# Side-chain replacements in an antibody Fv directed at a helix-turn-helix protein

The target was a helix-turn-helix domain-containing protein from Streptosporangiaceae, possibly a single domain of it: MWREETTVNATLRLRKDELAKHRVRAGLKTEGDLAAAMGADRGTVNRVMRGRAKPSQDFIASLMAALNDDVAFGDIWEVIPADSGESHR

The starting design was an antibody Fv: VH: EVQLVESGGGLVQPGGSLRLSCAASGFTVSDYRMHWVRQAPGKGLEWVASIRSKSGRTSYADSVKGRFTISADTSKNTAYLQMNSLRAEDTAVYYCARNGELDRKVYSGFLAYWGQGTLVTVSS VL: DIQMTQSPSSLSASVGDRVTITCRASQSIVFVLAWYQQKPGKAPKLLIYSADTLQSGVPSRFSGSRSGTDFTLTISSLQPEDFATYYCQQYFTRPYTFGQGTKVEIK

Backbone model:
């Protein structure tokens, strides 16, 4: 039951190099292939992959399901401070 | 109904080998990650190994790497743990377990179903 | 490896007591933690996954919570069948590690 409020002052960042390894093993060569396997909007996948949008709970669950491999949550996601010592506006 | 039944435990001398079996019913082994978890007498739980049989990917605890091999035979819906070069510290009840269903919020890696366990005793 | 440290190692309580057990992760695991109950001679039984989600069939007197890397299992009113050993387990990254266990005994 992941919620942004339960990870106060933290964000999830996608480990792009690790995801690329697992995508290849799952036969998902392009972001379009990934979006199709996730049942997700291609634009949403693009924005999350570029760090332009925070992943939703559904995005995270769909991504992990699409990889269909022995992949732990921490293989794909890392926790970083939401505010690395500065206030945001 | 999900069931896991372990077999193959017993008494073995140090340096010996055993193969444990985990017969699964109520689900298809290739759809899930299968795990072995052990518990030494009077001690806590230790994760040993896992397999995602669809991809063939395996993972091991450092304490068993190079000595134990997890595998699965999807035609028999059974997972196995081949244990070689056994040591006294491998003495434990060995449980087979299956991960849970994918949570819509978090990937499934918790152990929702467990077998009854099979005792492995490594002793001179 | 991520170490899970449970506290206390054991406790004595009476039926009806509120019991809390804590588990601390050596690094962030977000909420990727499960709680198990084990009775003597039996396999562990899943109680809670994702830190606070009750497994189907588990009584509502069990609850889980998270504050940073500290996780808590609470039994709101201890019942006779709840005397057991409890384990936390992180499944954030391999190897999937368990806490050392907390034995809950009759006072």
């Amino acid at each position: 039951m992941w919620r942004e409020e339960t990870t106060v002052n933290a964000t999830l960042r996608l480990r792009k190099d690790e995801l690329a390894k697992h995508r290849v093993r799952a036969g998902l060569k392009t972001e379009g292939d990934l979006a199709a396997a996730m049942g997700a909007d291609r634009g949403t996948v693009n924005r999350v992959m570029r760090g332009r949008a925070k992943p939703s709970q559904d995005f995270i669950a769909s991504l992990m399901a699409a990889l269909n491999d022995d992949v732990a949550f921490g293989d794909i996601w890392e926790v970083i401070p939401a505010d690395s010592g500065e206030s945001h506006r | 109904e999900v069931q896991l039944v372990e077999s193959g435990g017993g008494l073995v001398q140090p340096g010996g080998s055993l193969r444990l079996s985990c017969a699964a019913s109520g689900f298809t082994v290739s759809d899930y990650r299968m795990h072995w978890v052990r518990q030494a007498p009077g001690k806590g739980l230790e994760w040993v190994a896992s397999i995602r049989s669809k991809s063939g990917r395996t993972s091991y605890a450092d304490s068993v790497k190079g000595r134990f091999t997890i595998s699965a035979d999807t035609s028999k819906n059974t997972a196995y743990l081949q244990m070689n070069s056994l040591r006294a510290e491998d003495t434990a009840v060995y449980y087979c377990a299956r991960n849970g269903e994918l949570d819509r919020k978090v990937y499934s890696g918790f152990l929702a179903y467990w077998g009854q366990g099979t005792l492995v005793t490594v002793s001179s | 490896d991520i170490q899970m440290t449970q506290s206390p190692s054991s406790l004595s309580a009476s039926v009806g007591d509120r019991v809390t057990i804590t588990c601390r992760a050596s690094q962030s695991i977000v909420f990727v933690l499960a709680w198990y109950q084990q009775k003597p001679g039996k396999a562990p039984k899943l109680l809670i996954y994702s830190a606070d989600t009750l497994q189907s069939g588990v009584p509502s007197r069990f609850s889980g919570s998270r504050s940073g890397t500290d996780f808590t299992l609470t039994i709101s009113s201890l019942q006779p069948e709840d005397f057991a050993t409890y384990y936390c387990q992180q499944y954030f990254t391999r190897p999937y590690t368990f806490g050392q266990g907390t034995k809950v005994e009759i006072k």

The site centred on a target loop, N68 to A72, and the helical turn that follows, F73 to D75. The heavy chain (HC) surrounded the acidic D69 and D70 with arginines and serines, while the light chain (LC) lay against A72, F73, G74 and the target's N-terminus. Residues labelled HC or LC belong to the antibody and are numbered sequentially along each chain; unlabelled residues belong to the target.

All structures, and all gains, losses and neutral effects, were computed rather than measured. Each variant was compared with the template, the best design up to that point.

## HC L102→V

Neither the template nor the HC L102→V variant was predicted to be the better binder, so the template was retained. The leucine, in the third HC loop, had packed against A65, whereas the shorter valine made no consistent contact. The pose shifted and HC Y107 left F73, but HC K105 reached A65, HC S108 hydrogen-bonded to the V71 backbone and LC V30 met L12. These gains may have offset the losses.

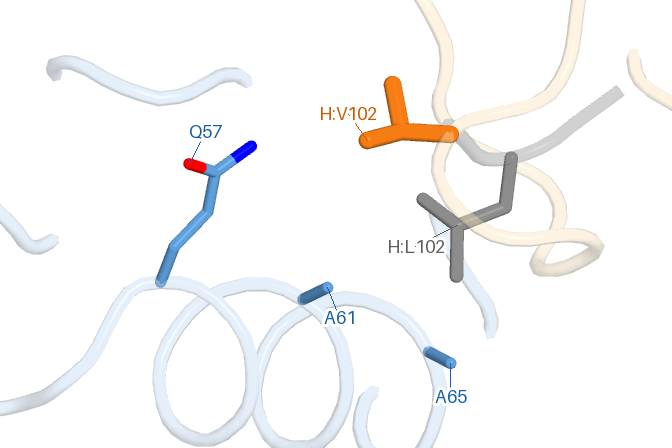
HC L102→V near Q57, A61 and A65, with the old side chain in gray, the new in orange and target residues in blue. In every panel, a dashed line is a polar contact in that particular model; some don't hold up in repeat predictions, and the text doesn't count them.

## LC D52→H

The LC D52→H variant showed essentially unchanged predicted binding and was not adopted. In the second LC loop, the aspartate had rested on M1, and the histidine rested on R3 instead. One N-terminal contact apparently served as well as another.

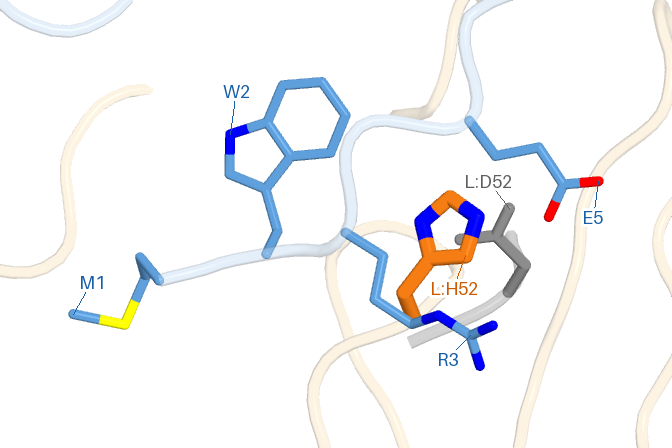
LC D52→H beside M1, W2, R3 and E5.

## HC S59→T

With HC S59→T, predicted binding stayed about level, and the serine was retained. Both residues hydrogen-bonded to D70 from the second HC loop. Threonine preserves the hydroxyl, and its extra methyl group seemed to add nothing.

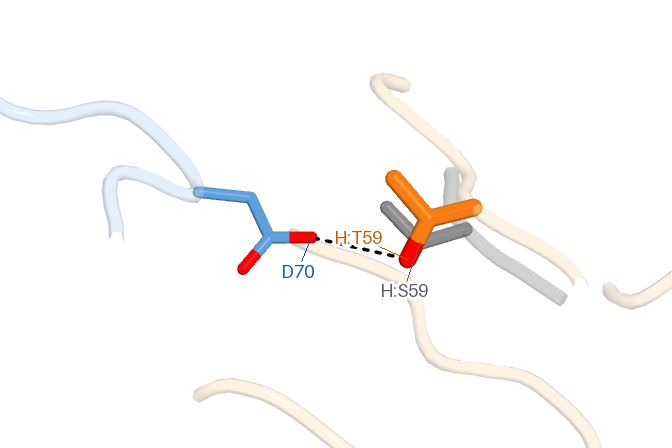
HC S59→T beside D70.

## LC F31→I/V32→G

Introducing LC F31→I/V32→G was predicted to lower binding sharply, and the pair was rejected. In the first LC loop, the phenylalanine had covered M1 and W2, and the valine had touched F73. The variant could not be placed reliably on the target. Both replacements removed nonpolar surface, a plausible cause, but their shares of the loss could not be separated.

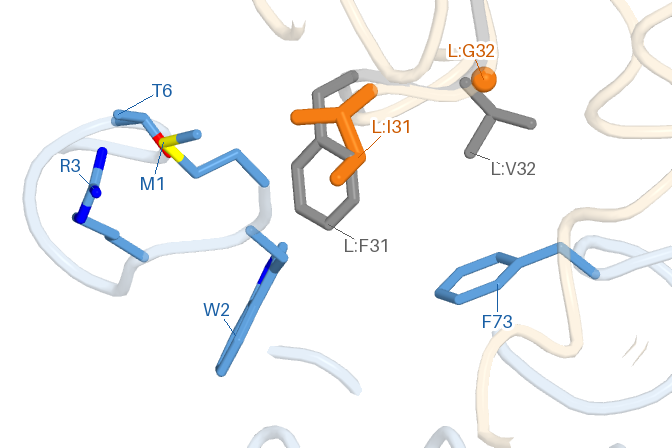
LC F31→I/V32→G laid onto the template pose, near M1, W2 and F73.

## HC R33→D

The computed effect of HC R33→D on binding was unfavorable, so the arginine stayed. From the first HC loop it had packed against D70, formed a salt bridge with it and hydrogen-bonded to the V71 backbone. The variant's pose was uncertain, but an aspartate would presumably forfeit these bonds and bring negative charge to an already acidic loop.

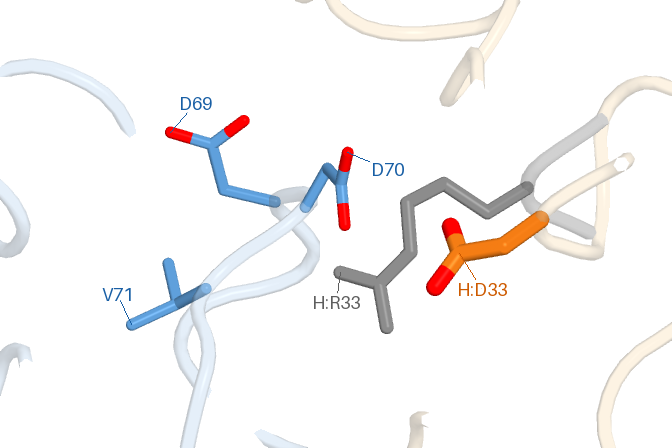
HC R33→D with D69, D70 and V71.

## LC V32→W

Introduced into the template, LC V32→W produced a large loss in predicted binding and was discarded. The valine had packed against F73, and no dependable pose emerged with tryptophan. The indole ring may simply have been too bulky for the space beside F73.

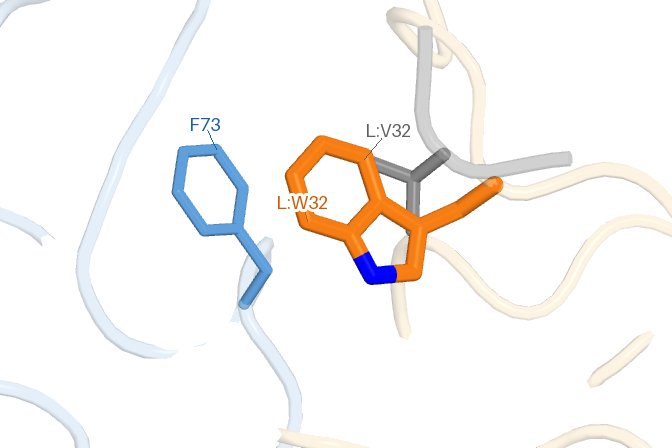
LC V32→W beside F73.

## LC F31→V

Of the template and the LC F31→V variant, the template was the better predicted binder and was kept. The variant's position on the target remained unresolved. Valine is hydrophobic but short and branched close to the backbone, so it probably could not reproduce the ring's packing on M1 and W2.

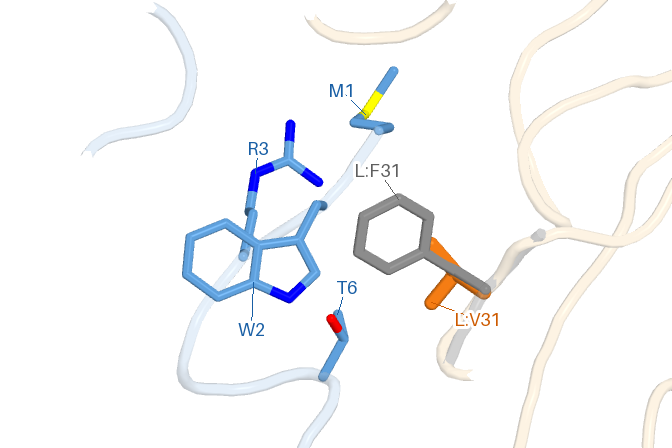
LC F31→V laid onto the template pose, near M1, W2, R3 and T6.

## HC R104→T/LC F31→I

The HC R104→T/LC F31→I variant showed poorer predicted binding and was set aside. The arginine, in the third HC loop, had only grazed D58 and A61, while the phenylalanine had packed on M1 and W2. No trustworthy pose was obtained. Removing a positive charge near D58 or the ring near W2 could each have contributed.

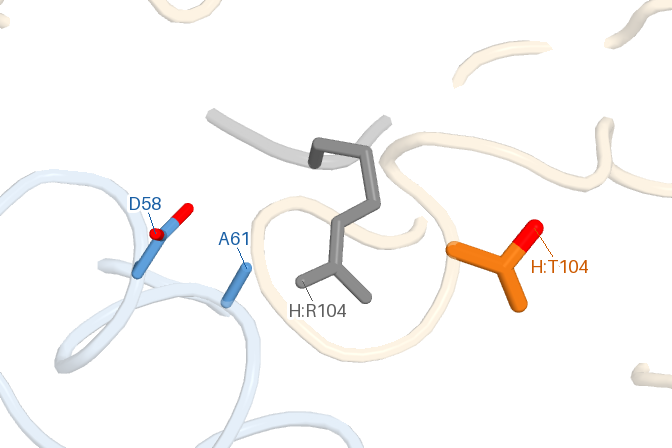
HC R104→T laid onto the template pose, near D58 and A61.

## LC F31→R

With LC F31→R, predicted binding fell steeply, and the template again stood. The model gave no settled placement from which to read new contacts. A charged guanidinium group was probably a poor substitute for a phenyl ring against M1 and W2, particularly with R3 nearby.

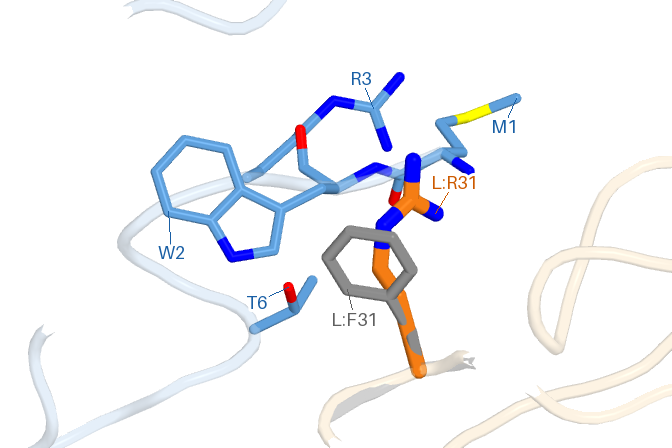
LC F31→R laid onto the template pose, near M1, W2, R3 and T6.

## HC T58→Q

Introducing HC T58→Q was predicted to leave binding much as it was, and the replacement was not kept. The threonine, in the second HC loop, had brushed D70, and the glutamine had no lasting target contact. Although LC V30 gained packing on L12, the replaced position itself appeared peripheral.

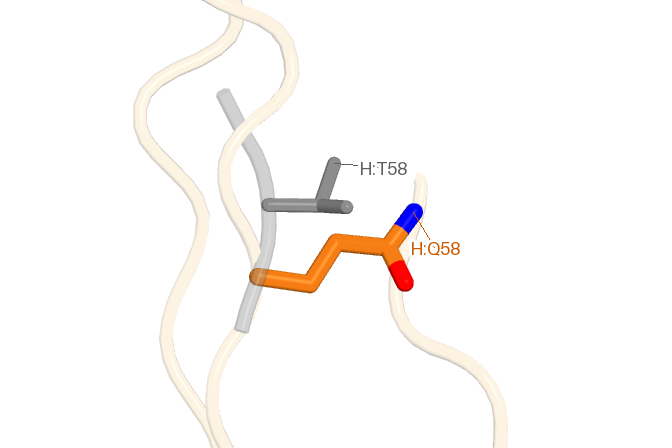
HC T58→Q, with no target residue close enough to be drawn.

## HC R52→S

The computed effect of HC R52→S on binding was negligible, leaving the template in place. Serine packed against D69 and D70 as the arginine had, while LC F31 lost touch with W2. This arginine in the second HC loop had formed no salt bridge, which may explain why its charge was dispensable.

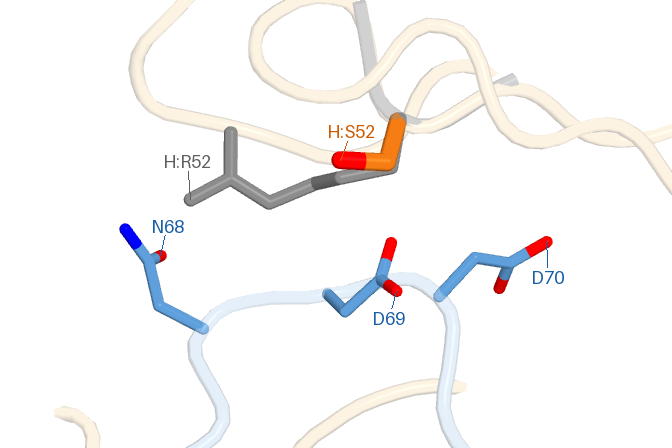
HC R52→S beside N68, D69 and D70.

## HC G109→Q/LC V32→L

Introduced together, HC G109→Q/LC V32→L produced a gain in predicted binding, and this variant became the template. In the third HC loop, glutamine just reached D69, where glycine had made no persistent contact. Leucine preserved the valine's packing on F73, and its extra carbon may have filled that space better without the bulk of tryptophan. Neither replacement was tested alone, so the gain belonged to the pair.

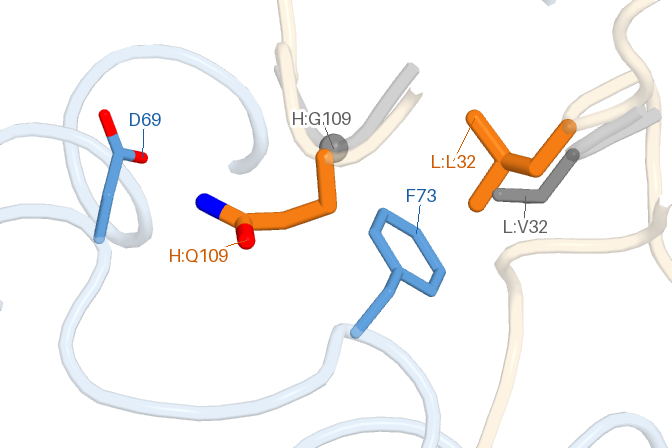
HC G109→Q/LC V32→L with D69 and F73.

## LC R94→M

Between the new template and its LC R94→M variant, the variant was the better predicted binder and was carried forward. The arginine, in the third LC loop, had formed a salt bridge with D75. Methionine made only light contact with A72, and LC F31 lost packing on R3. These contacts did not explain the gain, although a salt bridge does not always repay the cost of stripping water from its charges.

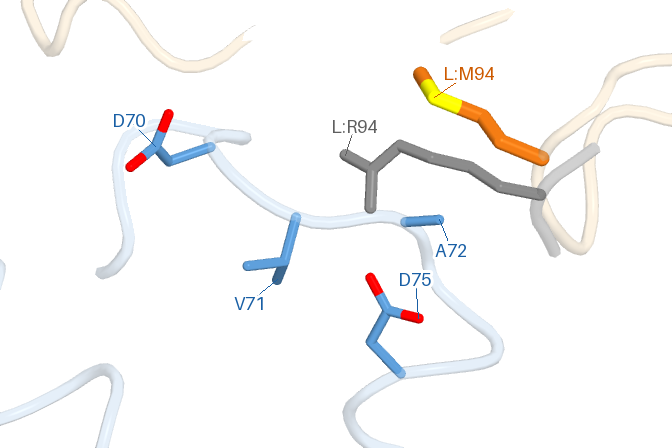
LC R94→M with D70, V71, A72 and D75.

## LC T93→R

The LC T93→R variant showed weaker predicted binding and was dropped. The threonine, also in the third LC loop, had skimmed A72 and D75. Arginine packed on G74 and hydrogen-bonded to its backbone, but came close to the positively charged R15. Repulsion may have outweighed the added contacts.

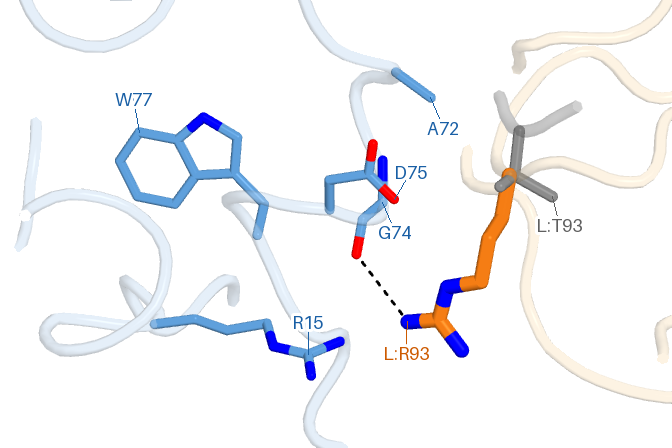
LC T93→R with R15, A72, G74 and D75.

## HC R57→W

With HC R57→W, predicted binding dropped markedly, and the arginine was retained. Despite lying near the like-charged R25, this residue of the second HC loop had packed on D70 and hydrogen-bonded to its backbone. Tryptophan kept only the packing, and HC R52 lost contact with D70. New contacts of LC V30 with L12 and LC F31 with Q57 evidently did not compensate, suggesting that the polar hold on D70 mattered more than relief from R25.

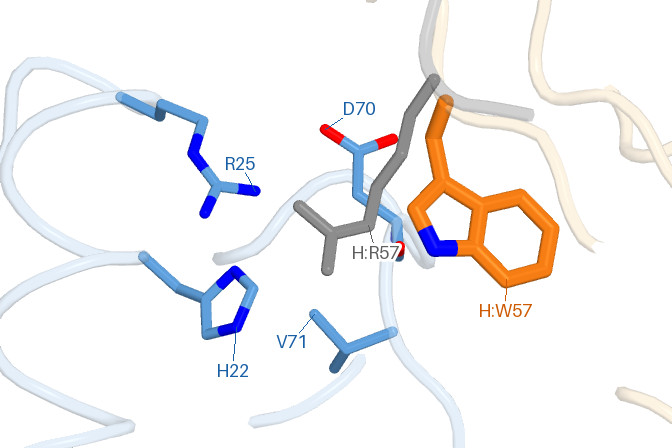
HC R57→W with H22, R25, D70 and V71.

## LC F31→L

Introducing LC F31→L was predicted to leave binding intact, and the phenylalanine stayed. Both side chains packed on W2, so an aromatic ring did not appear essential. Leucine may supply nonpolar reach that valine lacked, although the two were tested in different templates.

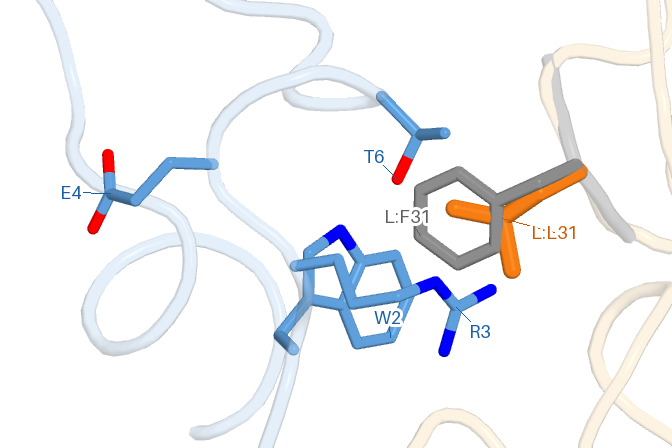
LC F31→L beside W2, R3, E4 and T6.

## HC Y107→F

The computed effect of HC Y107→F on binding was favorable, and the variant became the template. In the third HC loop, phenylalanine kept the tyrosine's packing on M64 and F73 but lost its hydrogen bond to the F73 backbone. HC R57 gained contact with H22, and HC Q109 exchanged packing on D69 for a hydrogen bond to the V71 backbone. The ring may have suited this nonpolar patch better without a hydroxyl, or the gain may have come from these neighbouring adjustments.

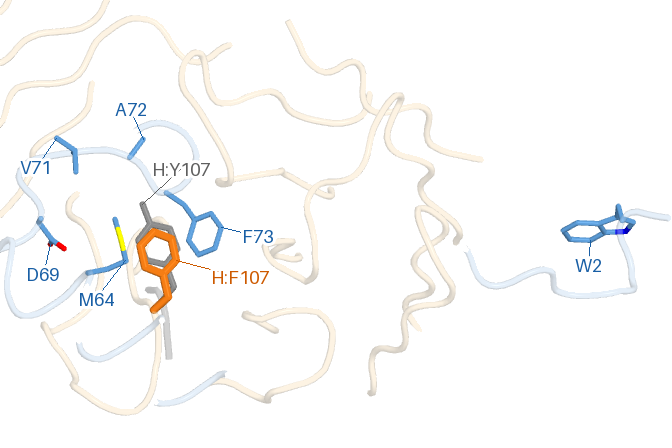
HC Y107→F with M64, V71, A72 and F73.

## The resulting design and the demands of the site

The best design carried HC Y107→F/G109→Q and LC V32→L/R94→M: VH: EVQLVESGGGLVQPGGSLRLSCAASGFTVSDYRMHWVRQAPGKGLEWVASIRSKSGRTSYADSVKGRFTISADTSKNTAYLQMNSLRAEDTAVYYCARNGELDRKVFSQFLAYWGQGTLVTVSS VL: DIQMTQSPSSLSASVGDRVTITCRASQSIVFLLAWYQQKPGKAPKLLIYSADTLQSGVPSRFSGSRSGTDFTLTISSLQPEDFATYYCQQYFTMPYTFGQGTKVEIK

It was predicted to bind far better than the starting design, although its interface was modelled with only moderate confidence.

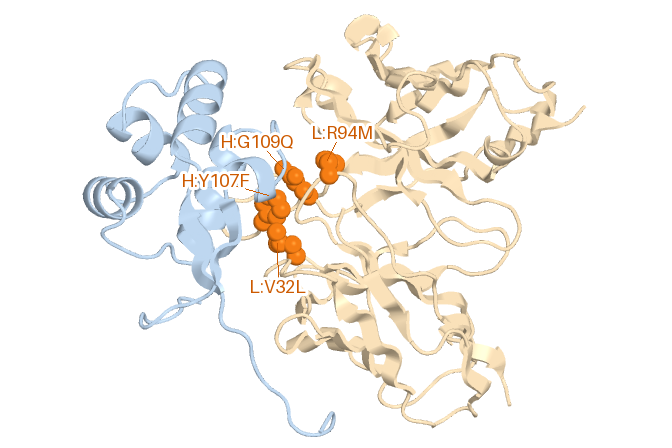
The final complex, with the target in pale blue, the antibody in pale orange and side chains that differ from the start as orange spheres.

The predictions favored a polar hold on the acidic loop alongside nonpolar packing around F73. For D69, D70 and V71, this meant hydrogen-bond donors able to reach the backbone, notably the arginines at HC 33 and HC 57, whereas HC 52 also accepted serine. For M64 and F73, it meant phenylalanine at HC 107 and a medium-sized aliphatic residue at LC 32, with leucine adopted there together with glutamine at HC 109. LC F92, which was never varied, also packed on F73 and G74 and hydrogen-bonded to their backbone.

At the margins, the predictions preferred methionine to arginine at LC 94, and phenylalanine or leucine at LC 31, although that position was not among the final model's main contacts. They argued against aspartate at HC 33, tryptophan at HC 57 or LC 32, valine or arginine at LC 31, and arginine at LC 93 near R15.